# Side-chain swaps in a nanobody against a TrkA domain protein

The target is a TrkA domain protein from Actinomycetes.

Target sequence: MGHGIKVTELFGIGTKYEIACSRQQRLAVVHLKDGRRELYAFEAGGNADEPSAVIHLDEEEARRVAAVLLGTYFQD

Starting nanobody, numbered sequentially rather than by an antibody scheme: QLQLVESGGGLVQAGGSMRLSCAASGTIGLYAMGWHRQAPGKQRELVAKIFRGITSYDDSVKGRFTISRDNTKNTVYLQMNSLKVEDTAVYYCAATFVPAGSEDYWGQGTQVTVSS

Computed backbone of the complex, before any changes:
């Protein structure tokens, strides 16, 4: 099984996306139903119960992060 | 391991109010907290859930029940108003670690009995 996305409904709260990354790293993103996002990072070999980072994003911040990751962000 | 202890259950007349508490042994900020209930002979069902200030309720309790949390006290509450006989059940506090979600933690339950 290659890298994939597991989608979990947090009924009434939002949707969680778990992304298996290369090098045994993982990323989880929660889309809250009010538009907020939370990003959790997990390092290789780390404890599944202890994310190495918790980042709070609003929708605009999430859009900018996505653009930077895809290389589509341009500064005027 | 997160431990959860419910309190506040008991006997109440229909139309009355009751407040349940759930004390957690550790920090709950990254947990989606919820209340479930199980009536005799029925499956356990979700009553209310809260995470990051977002709440969700089963249709049968909307407008009557309110879930809240106090992260500084690691405690979750269920305020139950306008109680009905059909609300009679064992109420369980539950916690799901949102970042990984690998297992739920459950309390032992507290009995709520609503008499007509």
């Amino acid at each position: 099984m290659g890298h994939g996305i597991k989608v979990t409904e947090l009924f009434g709260i939002g949707t969680k996306y778990e992304i298996a990354c290369s090098r045994q790293q993982r990323l989880a993103v929660v889309h809250l139903k009010d538009g907020r996002r939370e990003l959790y990072a997990f390092e290789a070999g780390g404890n599944a119960d202890e994310p190495s980072a918790v980042i709070h994003l609003d929708e605009e911040e999430a859009r900018r992060v996505a653009a930077v990751l895809l290389g589509t962000y341009f500064q005027d | 391991q997160l431990q959860l202890v419910e309190s506040g259950g008991g006997l109440v007349q229909a139309g009355g109010s009751m407040r349940l508490s759930c004390a957690a042994s550790g920090t709950i900020g990254l947990y989606a907290m919820g209340w479930h209930r199980q009536a005799p002979g029925k499956q356990r069902e979700l009553v209310a859930k809260i995470f990051r200030g977002i709440t969700s309720y089963d249709d049968s309790v909307k407008g009557r029940f309110t879930i809240s949390r106090d992260n500084t006290k690691n405690t979750v509450y269920l305020q139950m108003n306008s109680l009905k006989v059909e609300d009679t059940a064992v109420y369980y506090c539950a916690a799901t670690f949102v970042p990984a979600g690998s297992e739920d933690y459950w309390g032992q339950g507290t009995q709520v009995t609503v008499s007509s």

All structures and binding effects described here are computed predictions, not experimental measurements.

## F97M/V98F

In the binder's CDR3, F97 rests against target D49, while V98 touches target Y40 and makes a backbone hydrogen bond to K16. With methionine and phenylalanine in their places, the nanobody is predicted to bind more weakly.

M97 still touches D49, and F98 keeps the backbone bond but trades Y40 for target L10, K16 and V30. Binder P99 loses target P51, so the larger ring may displace the loop. The starting sequence remains the working design.

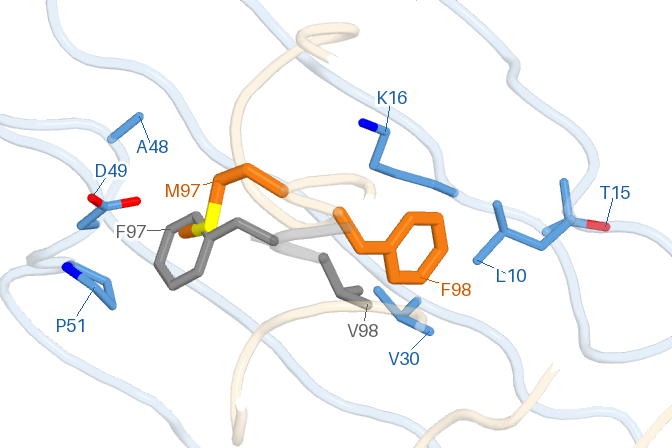
F97M/V98F near target L10, K16, V30 and D49, with old side chains in gray, new ones in orange and target residues in blue. Dashes in these pictures mark polar contacts in a single prediction; the description keeps to bonds found in a majority of the models.

## T96Y

Binder T96, in CDR3, has no steady contact with the target. When it becomes tyrosine, predicted affinity increases.

Y96 lies against target L10 and K16 and hydrogen-bonds to K16. Its ring probably spans a gap that threonine cannot, offering both a nonpolar face and a polar tip. T96Y enters the working design.

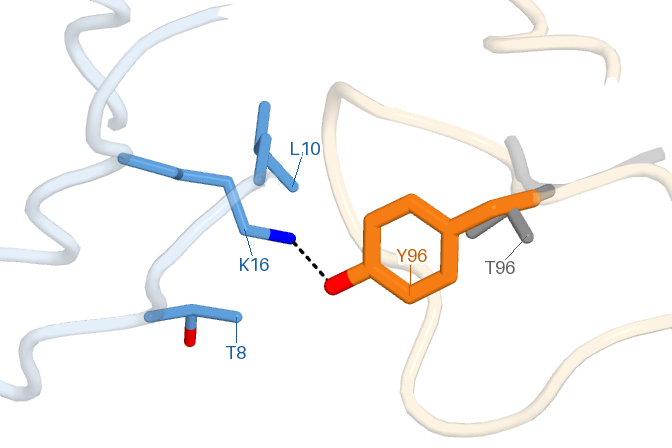
T96Y with target T8, L10 and K16.

## Y96M

Methionine now replaces the binder tyrosine that contacts target L10 and K16. This swap is expected to reduce affinity.

M96 reaches L10 but neither packs against K16 nor bonds to it, suggesting that nonpolar bulk supplies only part of tyrosine's benefit. Y96 stays.

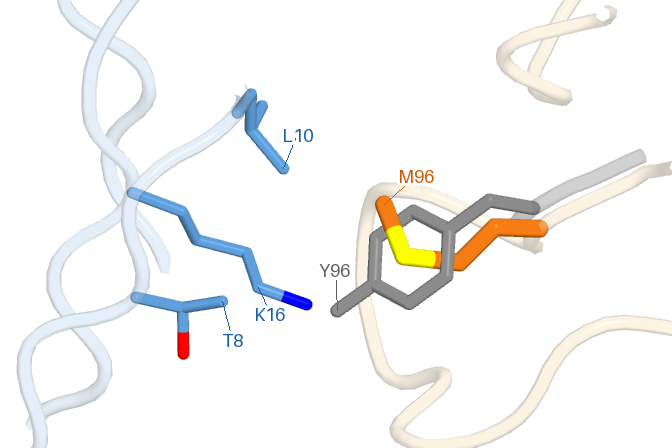
Y96M beside target T8, L10 and K16.

## Y96I/P99L

This design puts isoleucine at binder Y96, the partner of target L10 and K16, and leucine at P99, which sits against target Y40, F42 and P51. Predicted affinity decreases sharply.

The nanobody cannot be placed reliably on the target, leaving no new contacts to interpret. Losing tyrosine's reach and proline's backbone restraint together is a plausible cause. Neither swap is kept.

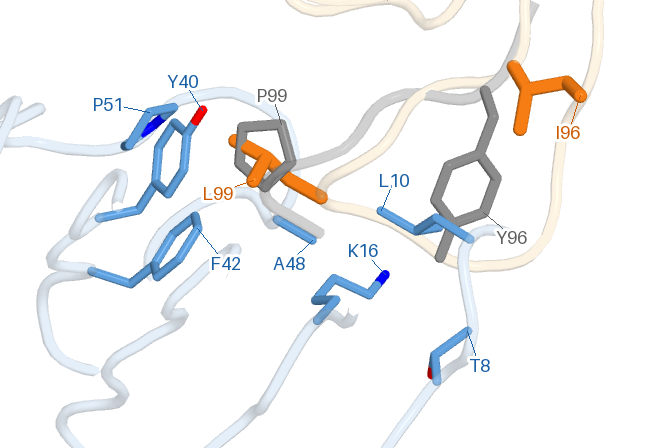
Y96I/P99L with target L10, K16, Y40, F42 and P51.

## S56L/V98Q

S56, in the binder's CDR2, touches target G12 and becomes leucine. Binder V98, next to target Y40, becomes glutamine. The pair is predicted to bind more weakly and is set aside.

L56 only grazes target F11 and G12, while Q98 leaves Y40 and hydrogen-bonds to target D49. Contacts shift elsewhere too, and binder Y96 loses its bond to target K16. The new interactions apparently do not repay those lost.

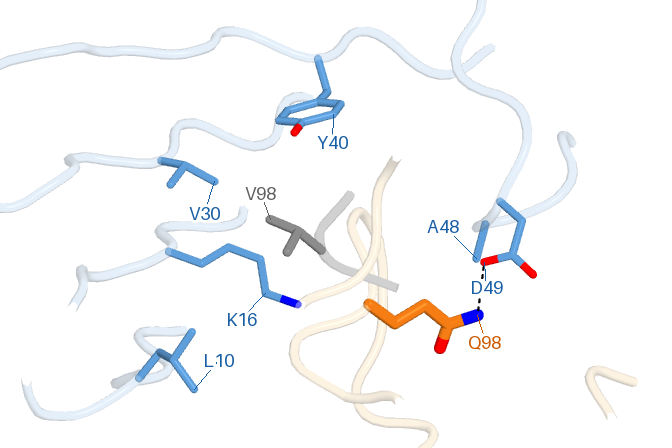
V98Q near target K16, Y40 and D49.

## Y96S/F97G

Serine and glycine replace two binder rings: Y96, against target L10 and K16, and F97, against target D49. The change is expected to reduce affinity greatly.

No trustworthy bound arrangement emerges. Removing the rings probably costs packing surface, and glycine may also loosen CDR3. The working design keeps both aromatic residues.

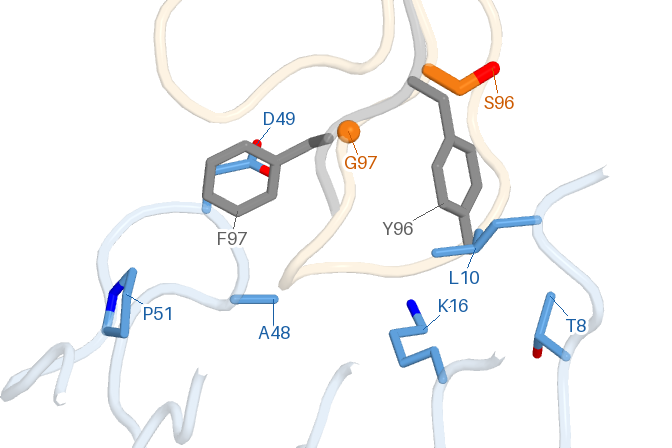
Y96S/F97G with target L10, K16 and D49.

## S56V/D104I

Binder S56, beside target G12, becomes valine, and D104, a CDR3 residue without a steady target partner, becomes isoleucine. This design is predicted to bind more tightly.

V56 still touches G12, I104 makes no lasting contact, and binder K49 gains a hydrogen bond to the backbone of target F11. Compact valine may fit well against this target loop, although neither swap is tested alone. Both are carried forward.

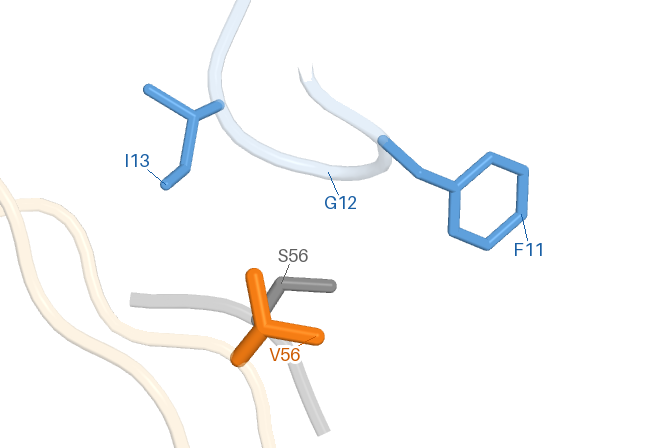
S56V beside target F11, G12 and I13.

## A32I/F97Y

In the binder's CDR1, A32 only brushes target I13, while in CDR3, F97 leans on target D49. With isoleucine and tyrosine at these positions, predicted affinity increases.

I32 packs against target L10 and I13, and Y97 hydrogen-bonds to the D49 backbone. Binder F51, V56 and A100 also pick up target E38, I13 and D49, respectively, though some other packing lapses. Filling a hydrophobic gap and adding a polar bond could each help. Both swaps join the working design.

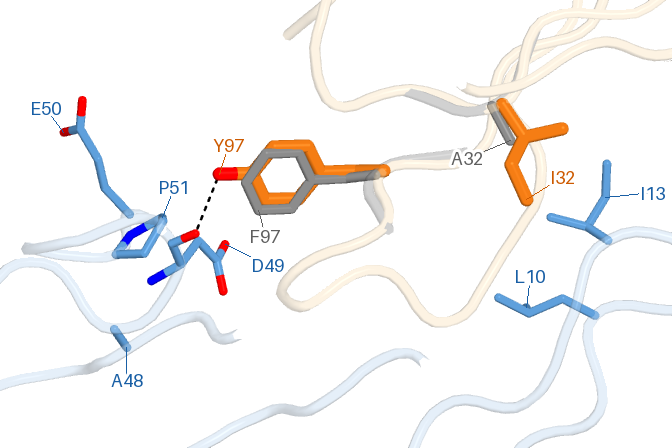
A32I/F97Y with target L10, I13 and D49.

## R52K

Binder R52, in CDR2, packs against target L32 and E38, forms a salt bridge with E38 and makes a backbone hydrogen bond to R36. Swapping it for lysine leaves predicted affinity about the same.

K52 loses target L32 but preserves the salt bridge and backbone bond, so positive charge seems more important than arginine's particular shape. The working design retains R52.

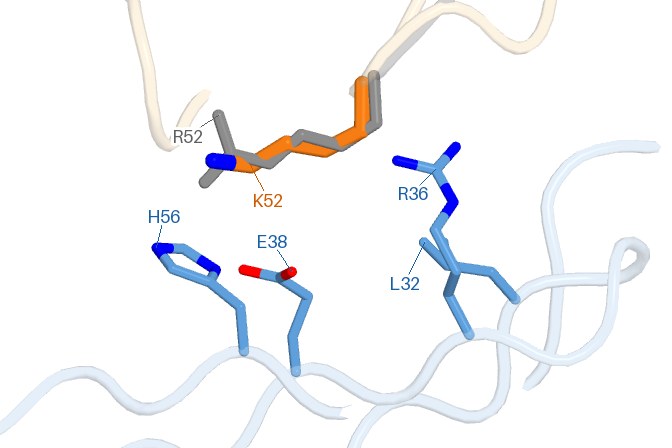
R52K near target L32, R36 and E38.

## I32T/I54L

Threonine replaces binder I32, which touches target L10 and I13. Leucine replaces CDR2 residue I54, which lies across target I13, L32, K33 and D34. Together they are expected to reduce affinity.

T32 has no steady contact, and L54 loses K33. Threonine is probably too short and polar for the hydrophobic patch, though leucine's different branching may contribute. Both isoleucines stay.

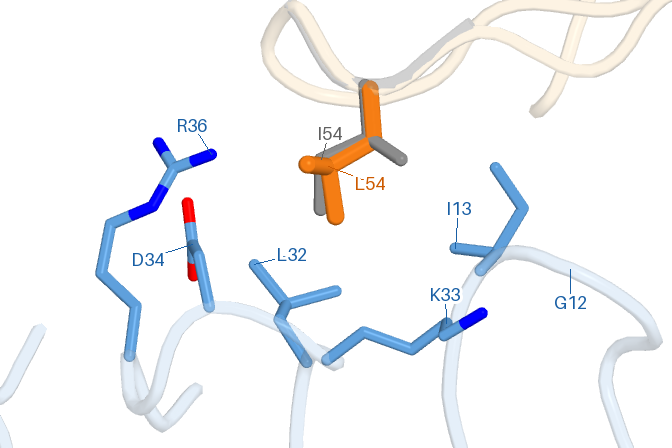
I54L with target I13, L32, K33 and D34.

## G53D/V56I

Binder G53, which has no stable target contact, becomes aspartate, and V56, against target G12 and I13, becomes isoleucine. Predicted affinity decreases, and the pair is dropped.

D53 forms a salt bridge with target R36 but sits near the like charge of target D34. Binder R52 loses its packing and backbone bond, and I56 loses I13. The new salt bridge may be outweighed by repulsion and disturbed neighbors.

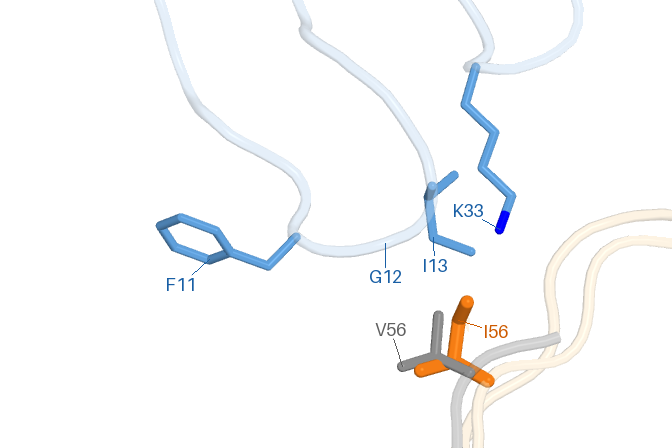
V56I beside target F11, G12 and I13.

## V98K/A100F

Binder V98 touches target Y40, and binder A100 touches target F42 and D49. With lysine and phenylalanine there, the nanobody is predicted to bind much more weakly.

K98 exchanges Y40 for a salt bridge with D49, and F100 contacts target E18, R26 and F42. Meanwhile, binder I32 loses target I13 and binder Y96 loses target L10. Accommodating the larger residues appears to disrupt established packing, and neither is adopted.

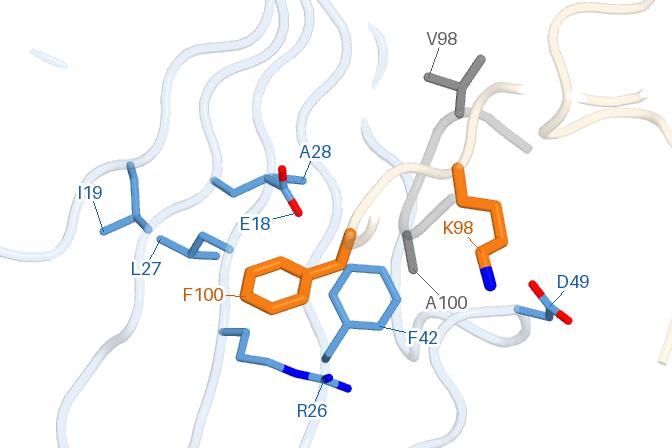
V98K/A100F with target E18, R26, F42 and D49.

## V56L/P99Q

Leucine replaces binder V56, beside target G12 and I13, and glutamine replaces binder P99, now resting on target Y40 and P51. A large decrease in predicted affinity follows.

L56 shifts to target F11 and G12, Q99 touches target F42 instead of proline's partners, and binder Y96 loses its hold on target L10 and K16. Proline may be keeping CDR3 in shape, though leucine could share the blame. The working design is unchanged.

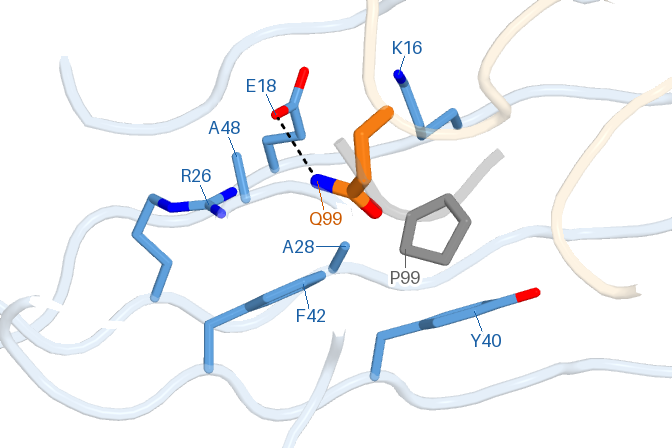
P99Q near target K16, Y40 and F42.

## R52K/P99F

This design combines lysine at binder R52, the salt-bridge partner of target E38, with phenylalanine at P99, which contacts target Y40 and P51. It is predicted to bind more weakly and is not kept.

K52 holds the salt bridge and is roughly neutral alone, which points to P99F. F99 spreads over target K16, A28, V30, Y40, F42 and P51, yet binder I32 and Y96 lose target I13 and L10, respectively. Broader contact at one position seemingly costs fit elsewhere.

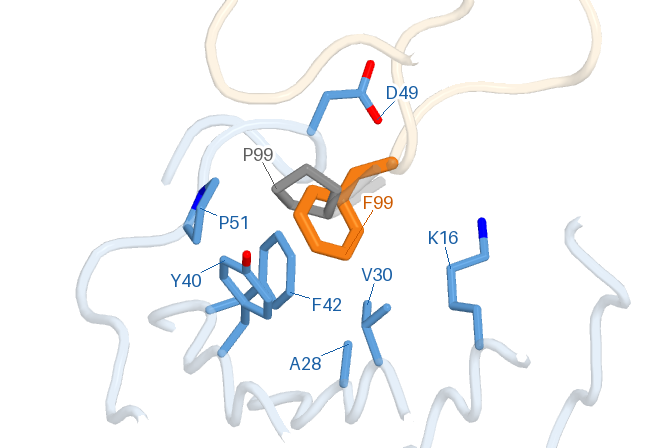
P99F among target K16, A28, V30, Y40, F42 and P51.

## V98R

Binder V98, with its packing against target Y40 and backbone bond to K16, is swapped alone for arginine. Predicted affinity falls steeply.

R98 keeps the backbone bond and forms a salt bridge with target D49, but leaves Y40, and binder Y96 disengages from target L10 and K16. Phenylalanine, glutamine and lysine also give up Y40 here, suggesting that the site suits a small nonpolar residue. V98 stays.

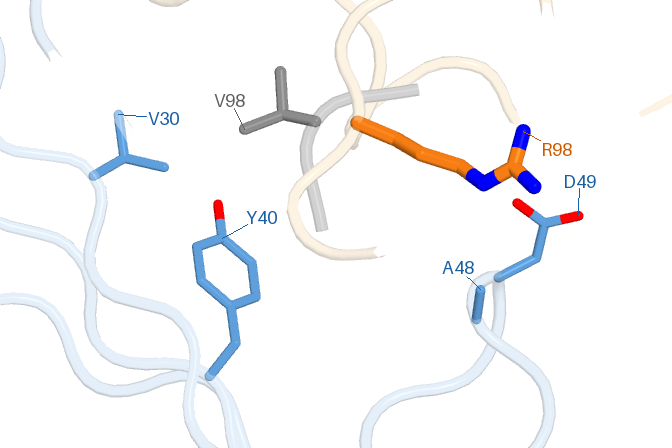
V98R with target V30, Y40 and D49.

## I32M

Methionine takes the place of binder I32, against target L10 and I13. Predicted affinity is essentially unchanged.

M32 reaches both residues, so this patch seems to accept either medium-sized hydrophobic side chain. The working design keeps I32.

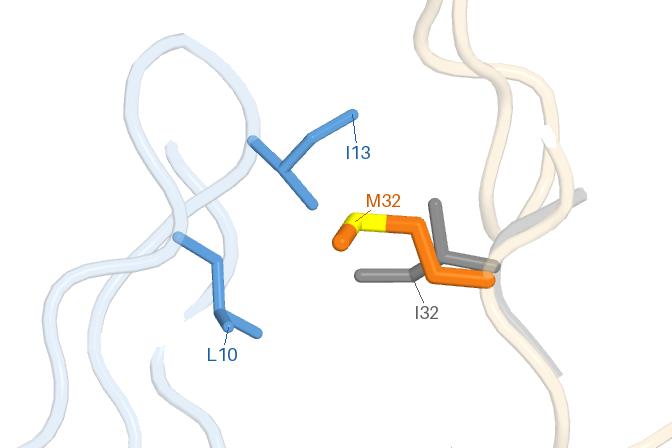
I32M beside target L10 and I13.

## Y97N/P99D

Binder Y97, bonded to the backbone of target D49, becomes asparagine, while P99, against target Y40 and P51, becomes aspartate. These swaps are expected to reduce affinity substantially.

N97 hydrogen-bonds to D49, and D99 touches target F42 and makes a backbone bond to K16. Proline's contacts vanish, however, and binder I32 and Y96 lose packing. A charge probably suits this largely nonpolar surface poorly, although the two effects cannot be separated. Neither swap is retained.

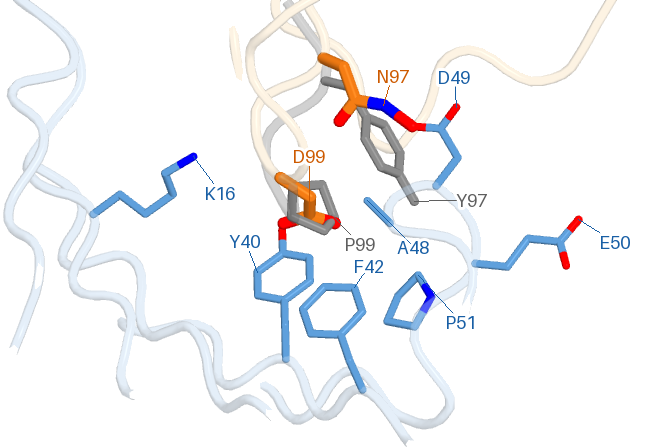
Y97N/P99D with target K16, Y40, F42, D49 and P51.

## E103D

E103, in the binder's CDR3, makes no persistent target contact. Shortened to aspartate, it gives a design predicted to bind about as tightly.

D103 has the same charge and also lacks a steady partner, which likely explains the indifference. E103 remains.

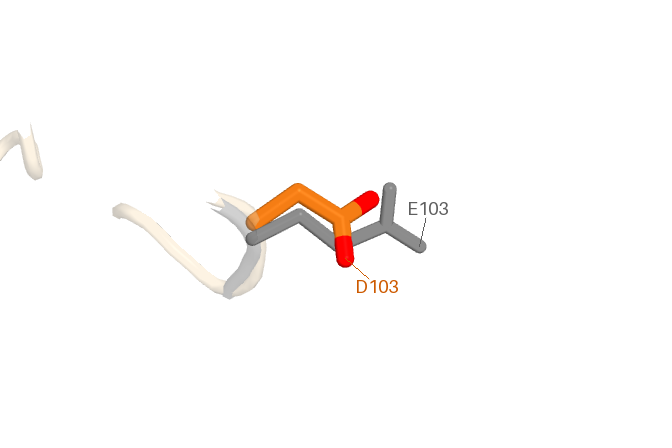
E103D, with no target residue close enough to be drawn.

## I32F/R52H

Phenylalanine replaces binder I32, against target L10 and I13, and histidine replaces binder R52, paired with target E38. The result is predicted to bind far more weakly.

F32 keeps both partners, but H52 offers E38 a hydrogen bond in place of the salt bridge. Binder Y96 loses target L10, and binder G101 loses its backbone bond to target K16. Lost charge, crowding by the phenyl ring or both could be responsible. The pair is discarded.

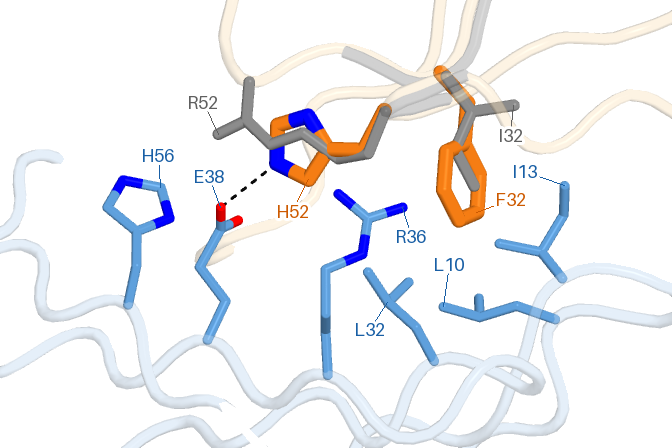
I32F/R52H with target L10, I13, L32, R36 and E38.

## The final design

The best design overall carries A32I/S56V/T96Y/F97Y/D104I. It is predicted to bind much more tightly than the starting nanobody, and its interface is modelled with confidence.

Final sequence: QLQLVESGGGLVQAGGSMRLSCAASGTIGLYIMGWHRQAPGKQRELVAKIFRGITVYDDSVKGRFTISRDNTKNTVYLQMNSLKVEDTAVYYCAAYYVPAGSEIYWGQGTQVTVSS

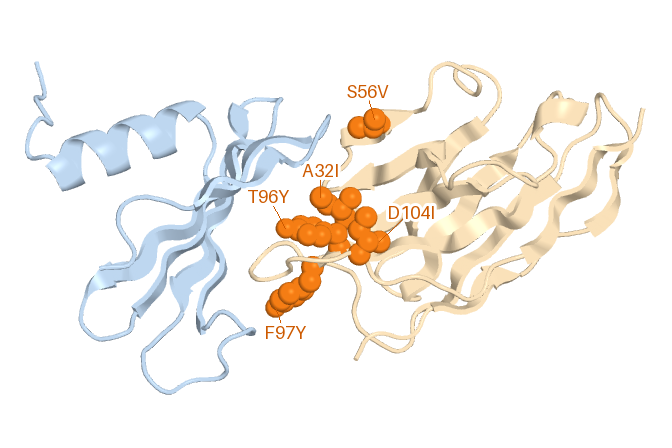
The whole final complex, with the target in pale blue, the binder in pale orange and side chains that differ from the start as orange spheres.

## What this target wants from a binder

The predictions favor hydrophobic cover for target L10 and I13. Isoleucine or methionine suits binder position 32, and tyrosine at 96 both touches L10 and hydrogen-bonds to target K16. Many designs with lower predicted affinity lose that tyrosine's contact with L10, even when the swaps lie elsewhere.

Along the rest of CDR3, the preferred arrangement has Y97 bonding to the backbone of target D49, and compact V98, P99 and A100 lying over target Y40, P51 and F42. Binder V98 and G101 add backbone bonds to target K16.

In CDR2, the models favor a positive charge at 52, arginine or lysine, facing target E38. Nonpolar F51 and I54 cover target I13 and L32, V56 fits beside target G12, and K49 bonds to the backbone of target F11. Support for binder I54, V56, Y97 and A100 over alternatives comes only from paired swaps, and I104 has no evident interface role.

The predictions argue against removing the ring at binder position 96, enlarging 98 or replacing the proline at 99. Designs that add a salt bridge to target D49 or R36 all have lower predicted affinity, so weigh any new contact against the packing it displaces.